User: The target is pancreatic secretory granule membrane major glycoprotein GP2, from Clupeocephala: MWSPLLYFLLIISTGQDCSSANTCYDPCQSYTSLNDSWRSTNNTDQSNVHCDQNLQWQGWYRMFLEGTSVRMPDYCVPIQRCGTHAPMWIDGTHPSIQDKVVQRGVCGSWTSGCCTFRSNPIHIKACPGNYYVYKFVTSNNCFLAYCAGNSFPCYSI

The starting design is a 72-residue minibinder: QDHLDKEEDYALQRLDKLLKNGASDNNAQSLIDVMQMVIQKFRDAGRYDKARRLQRKREEFIAEYERQKRQQ

The two are predicted to dock like this:
Amino acid sequence: MWSPLLYFLLIISTGQDCSSANTCYDPCQSYTSLNDSWRSTNNTDQSNVHCDQNLQWQGWYRMFLEGTSVRMPDYCVPIQRCGTHAPMWIDGTHPSIQDKVVQRGVCGSWTSGCCTFRSNPIHIKACPGNYYVYKFVTSNNCFLAYCAGNSFPCYSI
Amino acid sequence: QDHLDKEEDYALQRLDKLLKNGASDNNAQSLIDVMQMVIQKFRDAGRYDKARRLQRKREEFIAEYERQKRQQ
Repeated sequence: MWSPLLYFLLIISTGQDCSSANTCYDPCQSYTSLNDSWRSTNNTDQSNVHCDQNLQWQGWYRMFLEGTSVRMPDYCVPIQRCGTHAPMWIDGTHPSIQDKVVQRGVCGSWTSGCCTFRSNPIHIKACPGNYYVYKFVTSNNCFLAYCAGNSFPCYSI
Repeated sequence: QDHLDKEEDYALQRLDKLLKNGASDNNAQSLIDVMQMVIQKFRDAGRYDKARRLQRKREEFIAEYERQKRQQ
């Protein structure tokens, strides 16, 4: 495995994933679909919560809700949304296509504030066709999960 | 602090709900982790009486959940 610094620099500068020095690919053309309806920012059901603890993320992901391409929220999501206790959302804005691959902090909302939990940053790429792909990181806690939302809800503040 | 008391209230409300309604494996594991996180925050803040009290509630919940699972 490449060093974290070299891996980081190659991803940002090329807009491609070069996890191996001999293989690079465009994550906009090669991603895994994440189709978990429970991740929706509209999901307030706490009768069976979920978390992303110990998930082995591989490569890049594109989020869907009921067949519709969606994106992670880049705004504070209230607690007990997204099928979990502390919803994870992007601290910052989604990139433009010209930004290639960006690194963004991730907040988890809690009773004490919108970013009481802070996970390791993720990588995001904007794709032609108006969608995003994400390289997620493993979470150590069973009260956090990545949120999915198609757009900023009108009453989500 | 005020924030820790609110975090404890959240955990205790969830505990009451799961004791009344039963706990799925996911709900039990999530609450166990929430309680552990709040217990550690109490310890870091020097609020050892609160930490000990919440730790006992966590242990009692784990024992009750495991007992119920063996009966199913």

Where does it sit?

Model: Two binder helices and their connecting loop meet a site made of target loops. The target offers an aromatic patch of Trp110, Phe117 and Phe143, with His85 nearby, and accessible backbone at Gln46, Ser47, Val49 and Cys142. All structures and outcomes here are computed predictions, plausible but unverified by experiment. Each step is compared with the incumbent, the best design so far.

User: I'm thinking about S30T for the binder. Worth it?

Model: Probably not; binding is predicted to fall sharply. Binder Ser30, on helix 2, rests against target Cys142, and with threonine no reliable complex emerges. The added methyl may crowd this spot by branching close to the backbone.

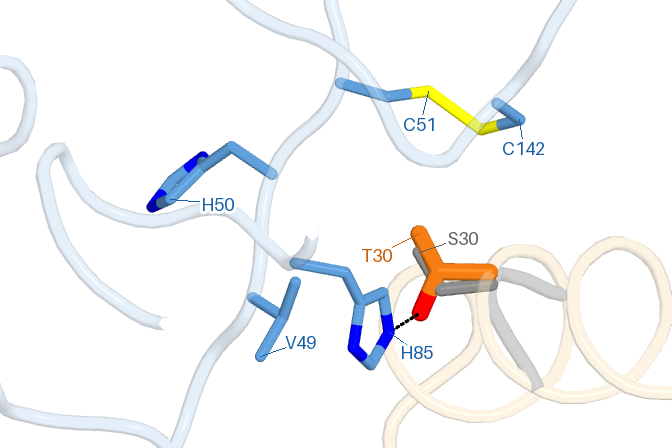
S30T, with the old side chain gray, the new one orange, and target residues including His85 and Cys142 blue. Only one of the repeated predictions is pictured each time, with dashes for its possible hydrogen bonds; only those that persist from model to model count as bonds in the text.

User: Describe the binding consequence of N27Q.

Model: Steep predicted decline. Asn27, on binder helix 2, hydrogen-bonds to the backbone of target Ser47 and Val49 and lies against Asn48. The variant has no dependable placement. Glutamine keeps the amide, but its extra methylene probably carries it past those backbone partners.

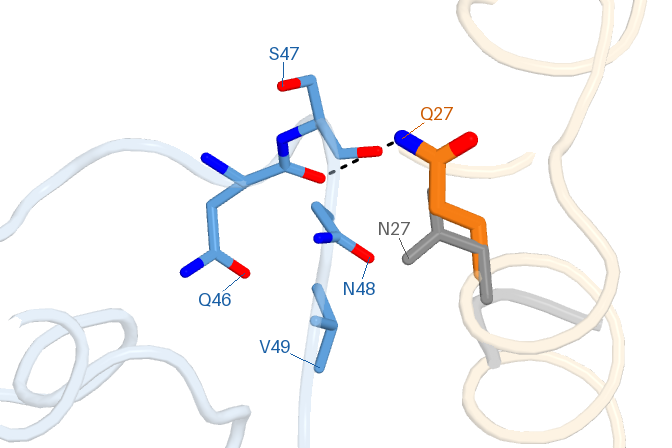
N27Q beside target Gln46, Ser47, Asn48 and Val49.

User: Does E7Q improve binding to the target?

Model: No, it is expected to make binding far worse. Glu7, on binder helix 1, leans on target Trp110 and hydrogen-bonds to it. Docking becomes uncertain with the similarly shaped glutamine, suggesting that the carboxylate, a stronger hydrogen-bond acceptor, matters.

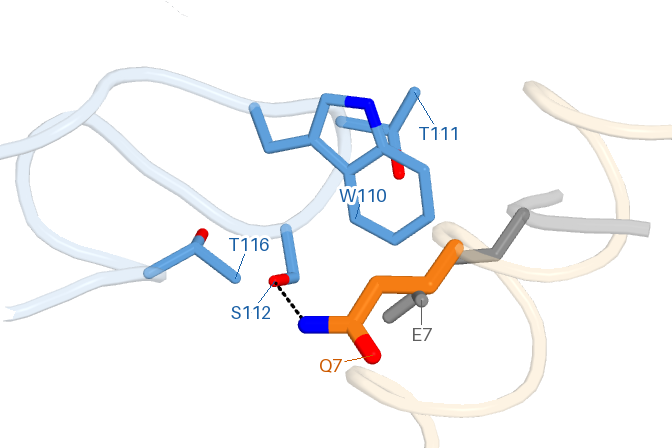
E7Q with target Trp110, Thr111, Ser112 and Thr116.

User: Is Y10V worth making?

Model: Probably not; a large loss of binding is predicted. From helix 1, binder Tyr10 touches target Ile79, Gln80, His85, Trp110 and Thr111, hydrogen-bonding to Gln80 and His85. Valine has neither the ring's reach nor its hydroxyl, which may be why the variant cannot be placed reliably.

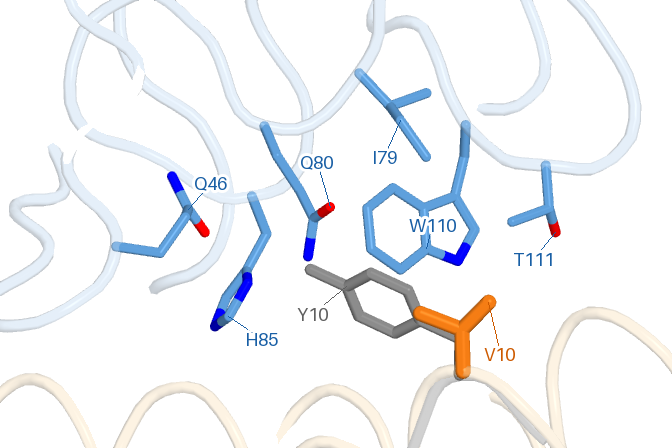
Y10V among target Ile79, Gln80, His85 and Trp110.

User: Sum up R14N briefly.

Model: Large predicted decline. Arg14, on binder helix 1, hydrogen-bonds to the backbone of target Gln46 and lies along Gln46 and His85. With asparagine the binding mode is unresolved. It may be too short to reach His85, and it generally suits helices poorly.

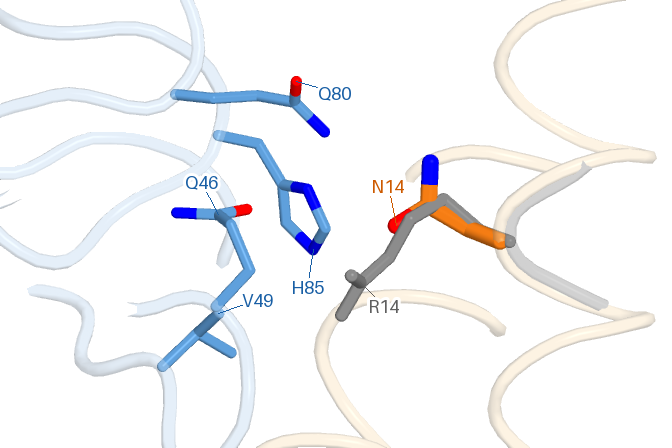
R14N near target Gln46, Val49, Gln80 and His85.

User: Does E7M+Y10M improve binding?

Model: No, modelled binding is much worse, with no trustworthy arrangement. Methionines offer hydrophobic surface but are unlikely to replace the hydrogen bonds from binder Glu7 to target Trp110 and from binder Tyr10 to target Gln80 and His85. This step cannot apportion the loss between the mutations.

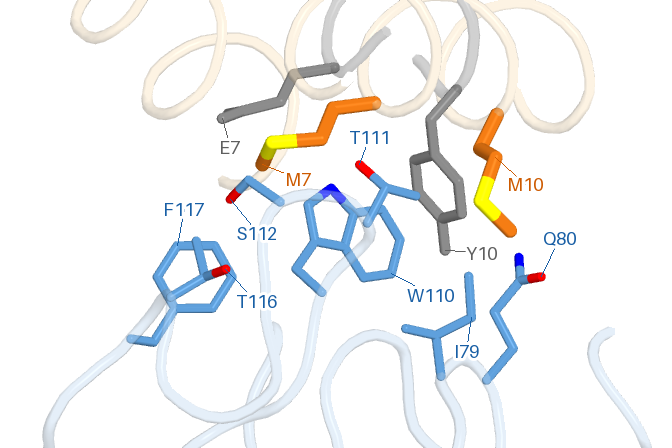
E7M+Y10M with target Ile79, Gln80, Trp110 and Ser112.

User: I'm considering M37L. Worth it?

Model: Probably not; predicted binding drops steeply. Met37, on binder helix 2, nestles against target Trp110, Phe117 and Phe143. Leucine is also hydrophobic, yet yields no convincing complex. A flexible, unbranched chain plausibly fits among those rings better.

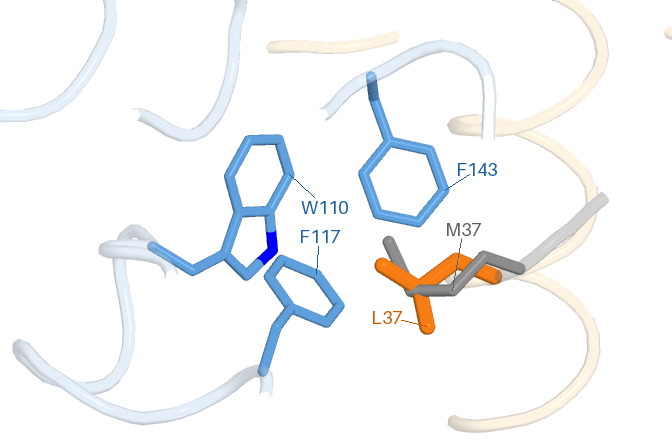
M37L against target Trp110, Phe117 and Phe143.

User: What is the short verdict on Y10L?

Model: Severe decline in predicted binding. The binder's position becomes uncertain. Leucine is larger than valine, but presumably still cannot span target Ile79, His85 and Trp110 as binder Tyr10 does, and its side chain makes no hydrogen bonds.

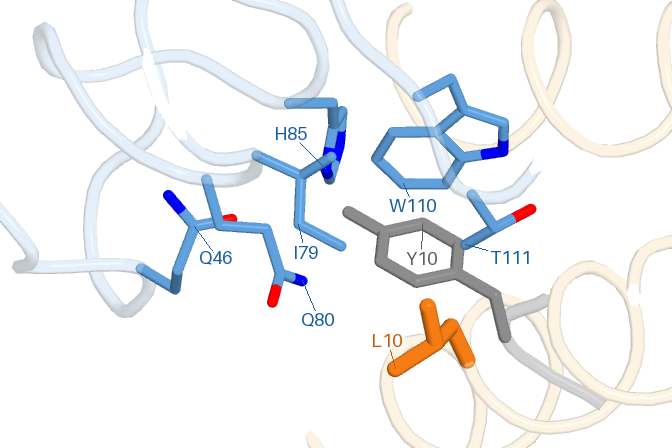
Y10L among target Ile79, Gln80, His85 and Trp110.

User: Does Y10Q+S30Q help binding?

Model: No, it is predicted to be far worse, without a clear docking. The binder gives up the Tyr10 ring beside target His85 and Trp110, and gains bulk where Ser30 meets target Cys142. Either could be responsible. The starting design is still the incumbent.

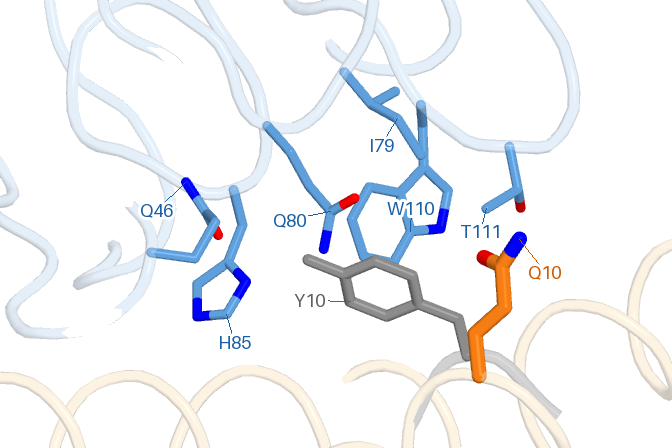
Y10Q near target Gln80, His85 and Trp110, with the variant laid onto the earlier design's pose.

User: How about R14L+S24T? Worth it?

Model: Probably, yes. A gain in binding is predicted, and this becomes the incumbent. Binder Leu14 keeps contact with target His85 but loses arginine's interactions with Gln46. In the binder's loop, Thr24 retains serine's hydrogen bond to target Asn48 and adds packing there, plausibly through its methyl. Binder Val34 also loses touch with target His85. Neither mutation can be credited alone.

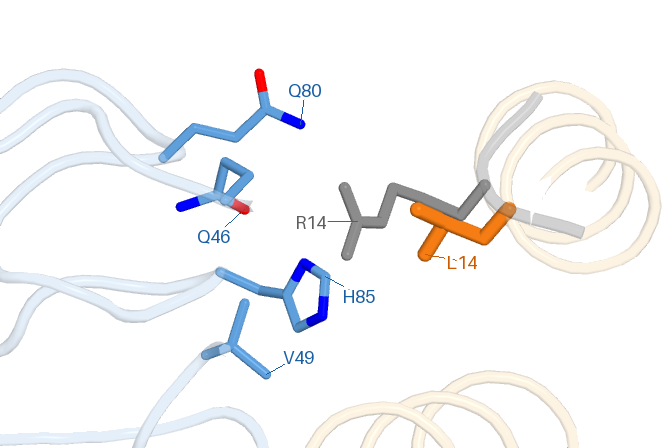
R14L near target Gln46, Val49, Gln80 and His85.

User: Describe the consequence of H3A+Y10S briefly.

Model: Major predicted decline. On binder helix 1, His3 touches target Ser112, while binder Tyr10 engages target Gln80, His85, Trp110 and Thr111. Shrinking both leaves no credible placement. The other Tyr10 variants suggest that losing the ring would suffice, though this step does not isolate it.

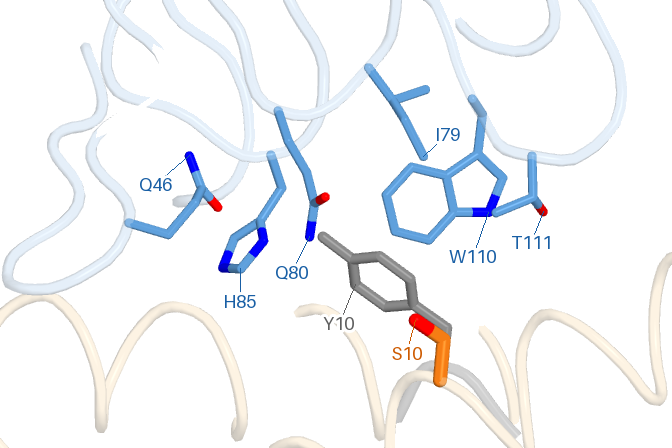
Y10S near target Gln80, His85 and Trp110, with the variant superimposed on the earlier design's pose.

User: Does L14Q improve binding to the target?

Model: Yes, according to the prediction, so Gln14 joins Thr24 in the incumbent. Both leucine and glutamine lie against target His85, so the contacts do not explain the gain. A polar, helix-friendly side chain with more reach than asparagine may suit this position.

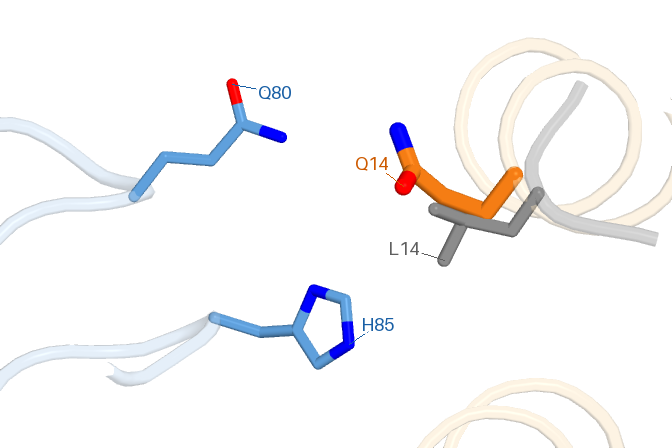
L14Q beside target Gln80 and His85.

User: Would E7Y be worthwhile?

Model: Probably not; binding is expected to fall a long way. In the incumbent, binder Glu7 hydrogen-bonds to target Ser112 as well as Trp110. Tyrosine could in principle stack with tryptophan, but no reliable complex appears, again pointing to a preference for the carboxylate.

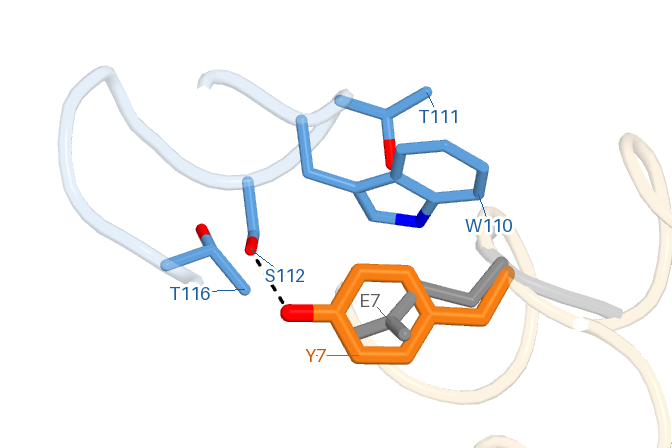
E7Y with target Trp110, Thr111, Ser112 and Thr116.

User: And Y10Q alone?

Model: Sharp predicted decline. Glutamine can form hydrogen bonds, as binder Tyr10 does with target Gln80 and His85, yet the docking is unresolved. Polarity apparently cannot substitute for a long, flat side chain that also covers target Ile79, Trp110 and Thr111.

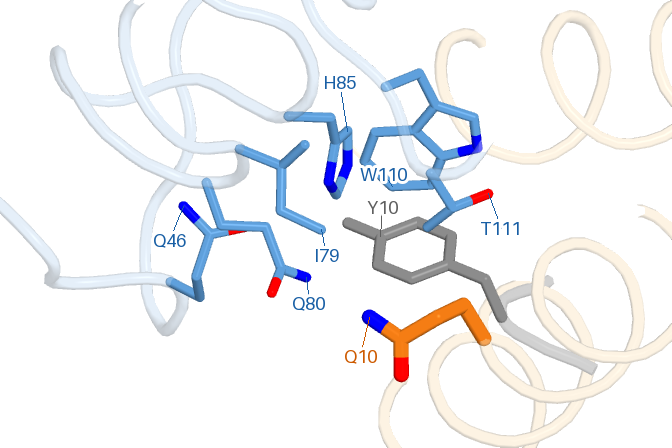
Y10Q among target Ile79, Gln80, His85 and Trp110.

User: Does H3P improve binding?

Model: Yes, a gain is predicted, and Pro3 enters the incumbent. Binder His3 rests on target Ser112, whereas proline only grazes it, and binder Glu7 loses its hydrogen bond to that serine. These losses do not account for the improvement. Proline is often tolerated in a helix's first turn and might steady the start of helix 1.

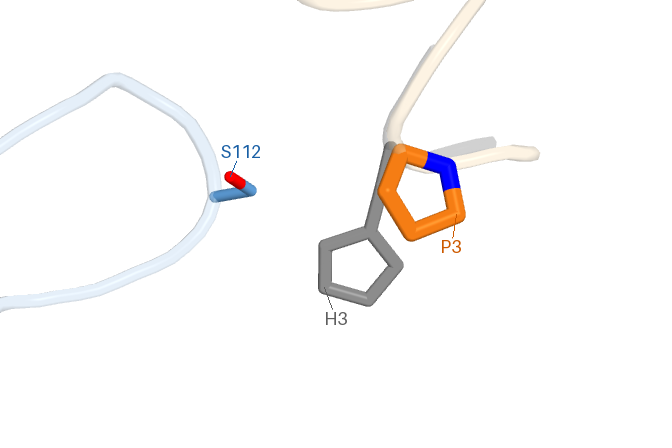
H3P beside target Ser112.

User: I'm thinking about S30Y+D33F. Worth it?

Model: Probably not; computed binding is far poorer. Binder Ser30 now hydrogen-bonds to target His85 and the Cys142 backbone. Binder Asp33, a turn along helix 2, bonds to that same backbone and touches target Phe143. With both aromatic replacements, placement is uncertain. Crowding or lost hydrogen bonds at either position could be the cause.

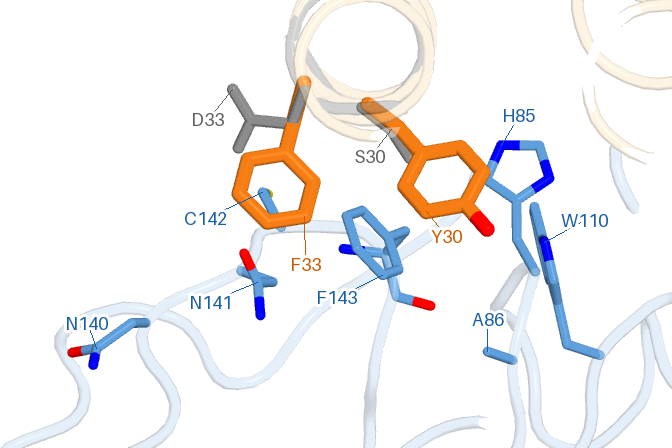
S30Y+D33F near target His85, Cys142 and Phe143, with the variant laid onto the earlier design's pose.

User: Give the binding consequence of M37V briefly.

Model: Predicted decline. Binder Val37 still meets target Phe117 and Phe143 but loses methionine's contact with Trp110, probably because it is shorter. Binder Glu7 regains its bond to target Ser112 and binder Asn26 gains packing against target Val49, apparently without compensating. The contacts leave open why the earlier leucine variant suffers more.

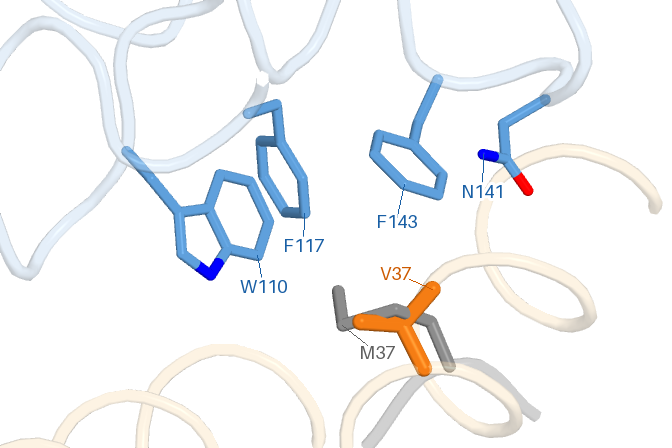
M37V with target Trp110, Phe117, Asn141 and Phe143.

User: Does N26D+S30M improve binding to the target?

Model: No, it is predicted to be roughly neutral, and the incumbent stays. The binder does dock differently. On its helix 2, Asn26 hydrogen-bonds to target Asn48 and the Val49 backbone, whereas the replacement aspartate lies against target Thr116 and Phe117. Binder Met30 trades serine's bonds to target His85 and Cys142 for contact with target Ala86, Trp110, Phe117 and Phe143. New hydrophobic packing may offset the lost bonds, so a larger residue can fit at position 30, at least in this pairing and pose.

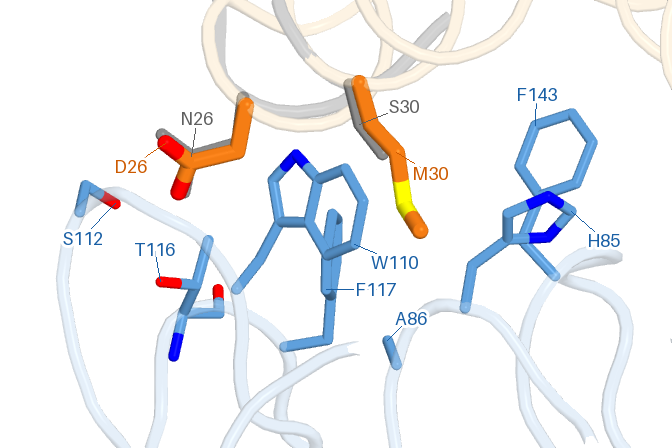
N26D+S30M near target Trp110, Thr116, Phe117 and Phe143, with the old binder laid onto the new pose.

User: Which design ranks best overall?

Model: The one carrying H3P+R14Q+S24T relative to the start: QDPLDKEEDYALQQLDKLLKNGATDNNAQSLIDVMQMVIQKFRDAGRYDKARRLQRKREEFIAEYERQKRQQ

It is predicted to bind far better than the starting design, and its interface is modelled with confidence.

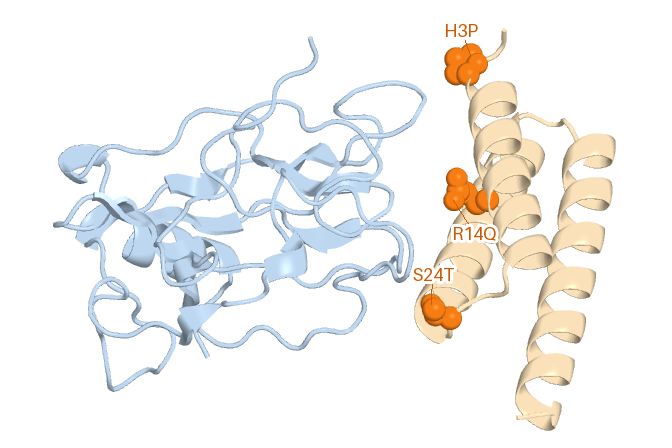
The whole final complex, with the target pale blue, the binder pale orange, and the side chains changed by H3P+R14Q+S24T as orange spheres.

User: What does this target want from a binder?

Model: On binder helix 1, the predictions favor Tyr10, whose ring and hydroxyl engage the target surface around Gln80, His85 and Trp110, and the Glu7 carboxylate beside target Trp110. On helix 2, they favor flexible Met37 against the target's aromatic patch, which binder Val34 also touches.

Around that core, they favor short polar side chains. Binder Asn26 and Asn27 bond to the target loop from Gln46 to Val49, while binder Ser30 and Asp33 bond to the backbone of target Cys142. The preferred binder also has Pro3, Gln14 beside target His85, and Thr24 beside target Asn48, though threonine's own contribution is not isolated.

The predictions argue against replacing binder Tyr10 or Glu7, lengthening Asn27, putting asparagine at position 14, or using branched residues at 37. At position 30, serine is the safest choice: threonine fares badly, and the only tolerated replacement comes with a second mutation and a different pose.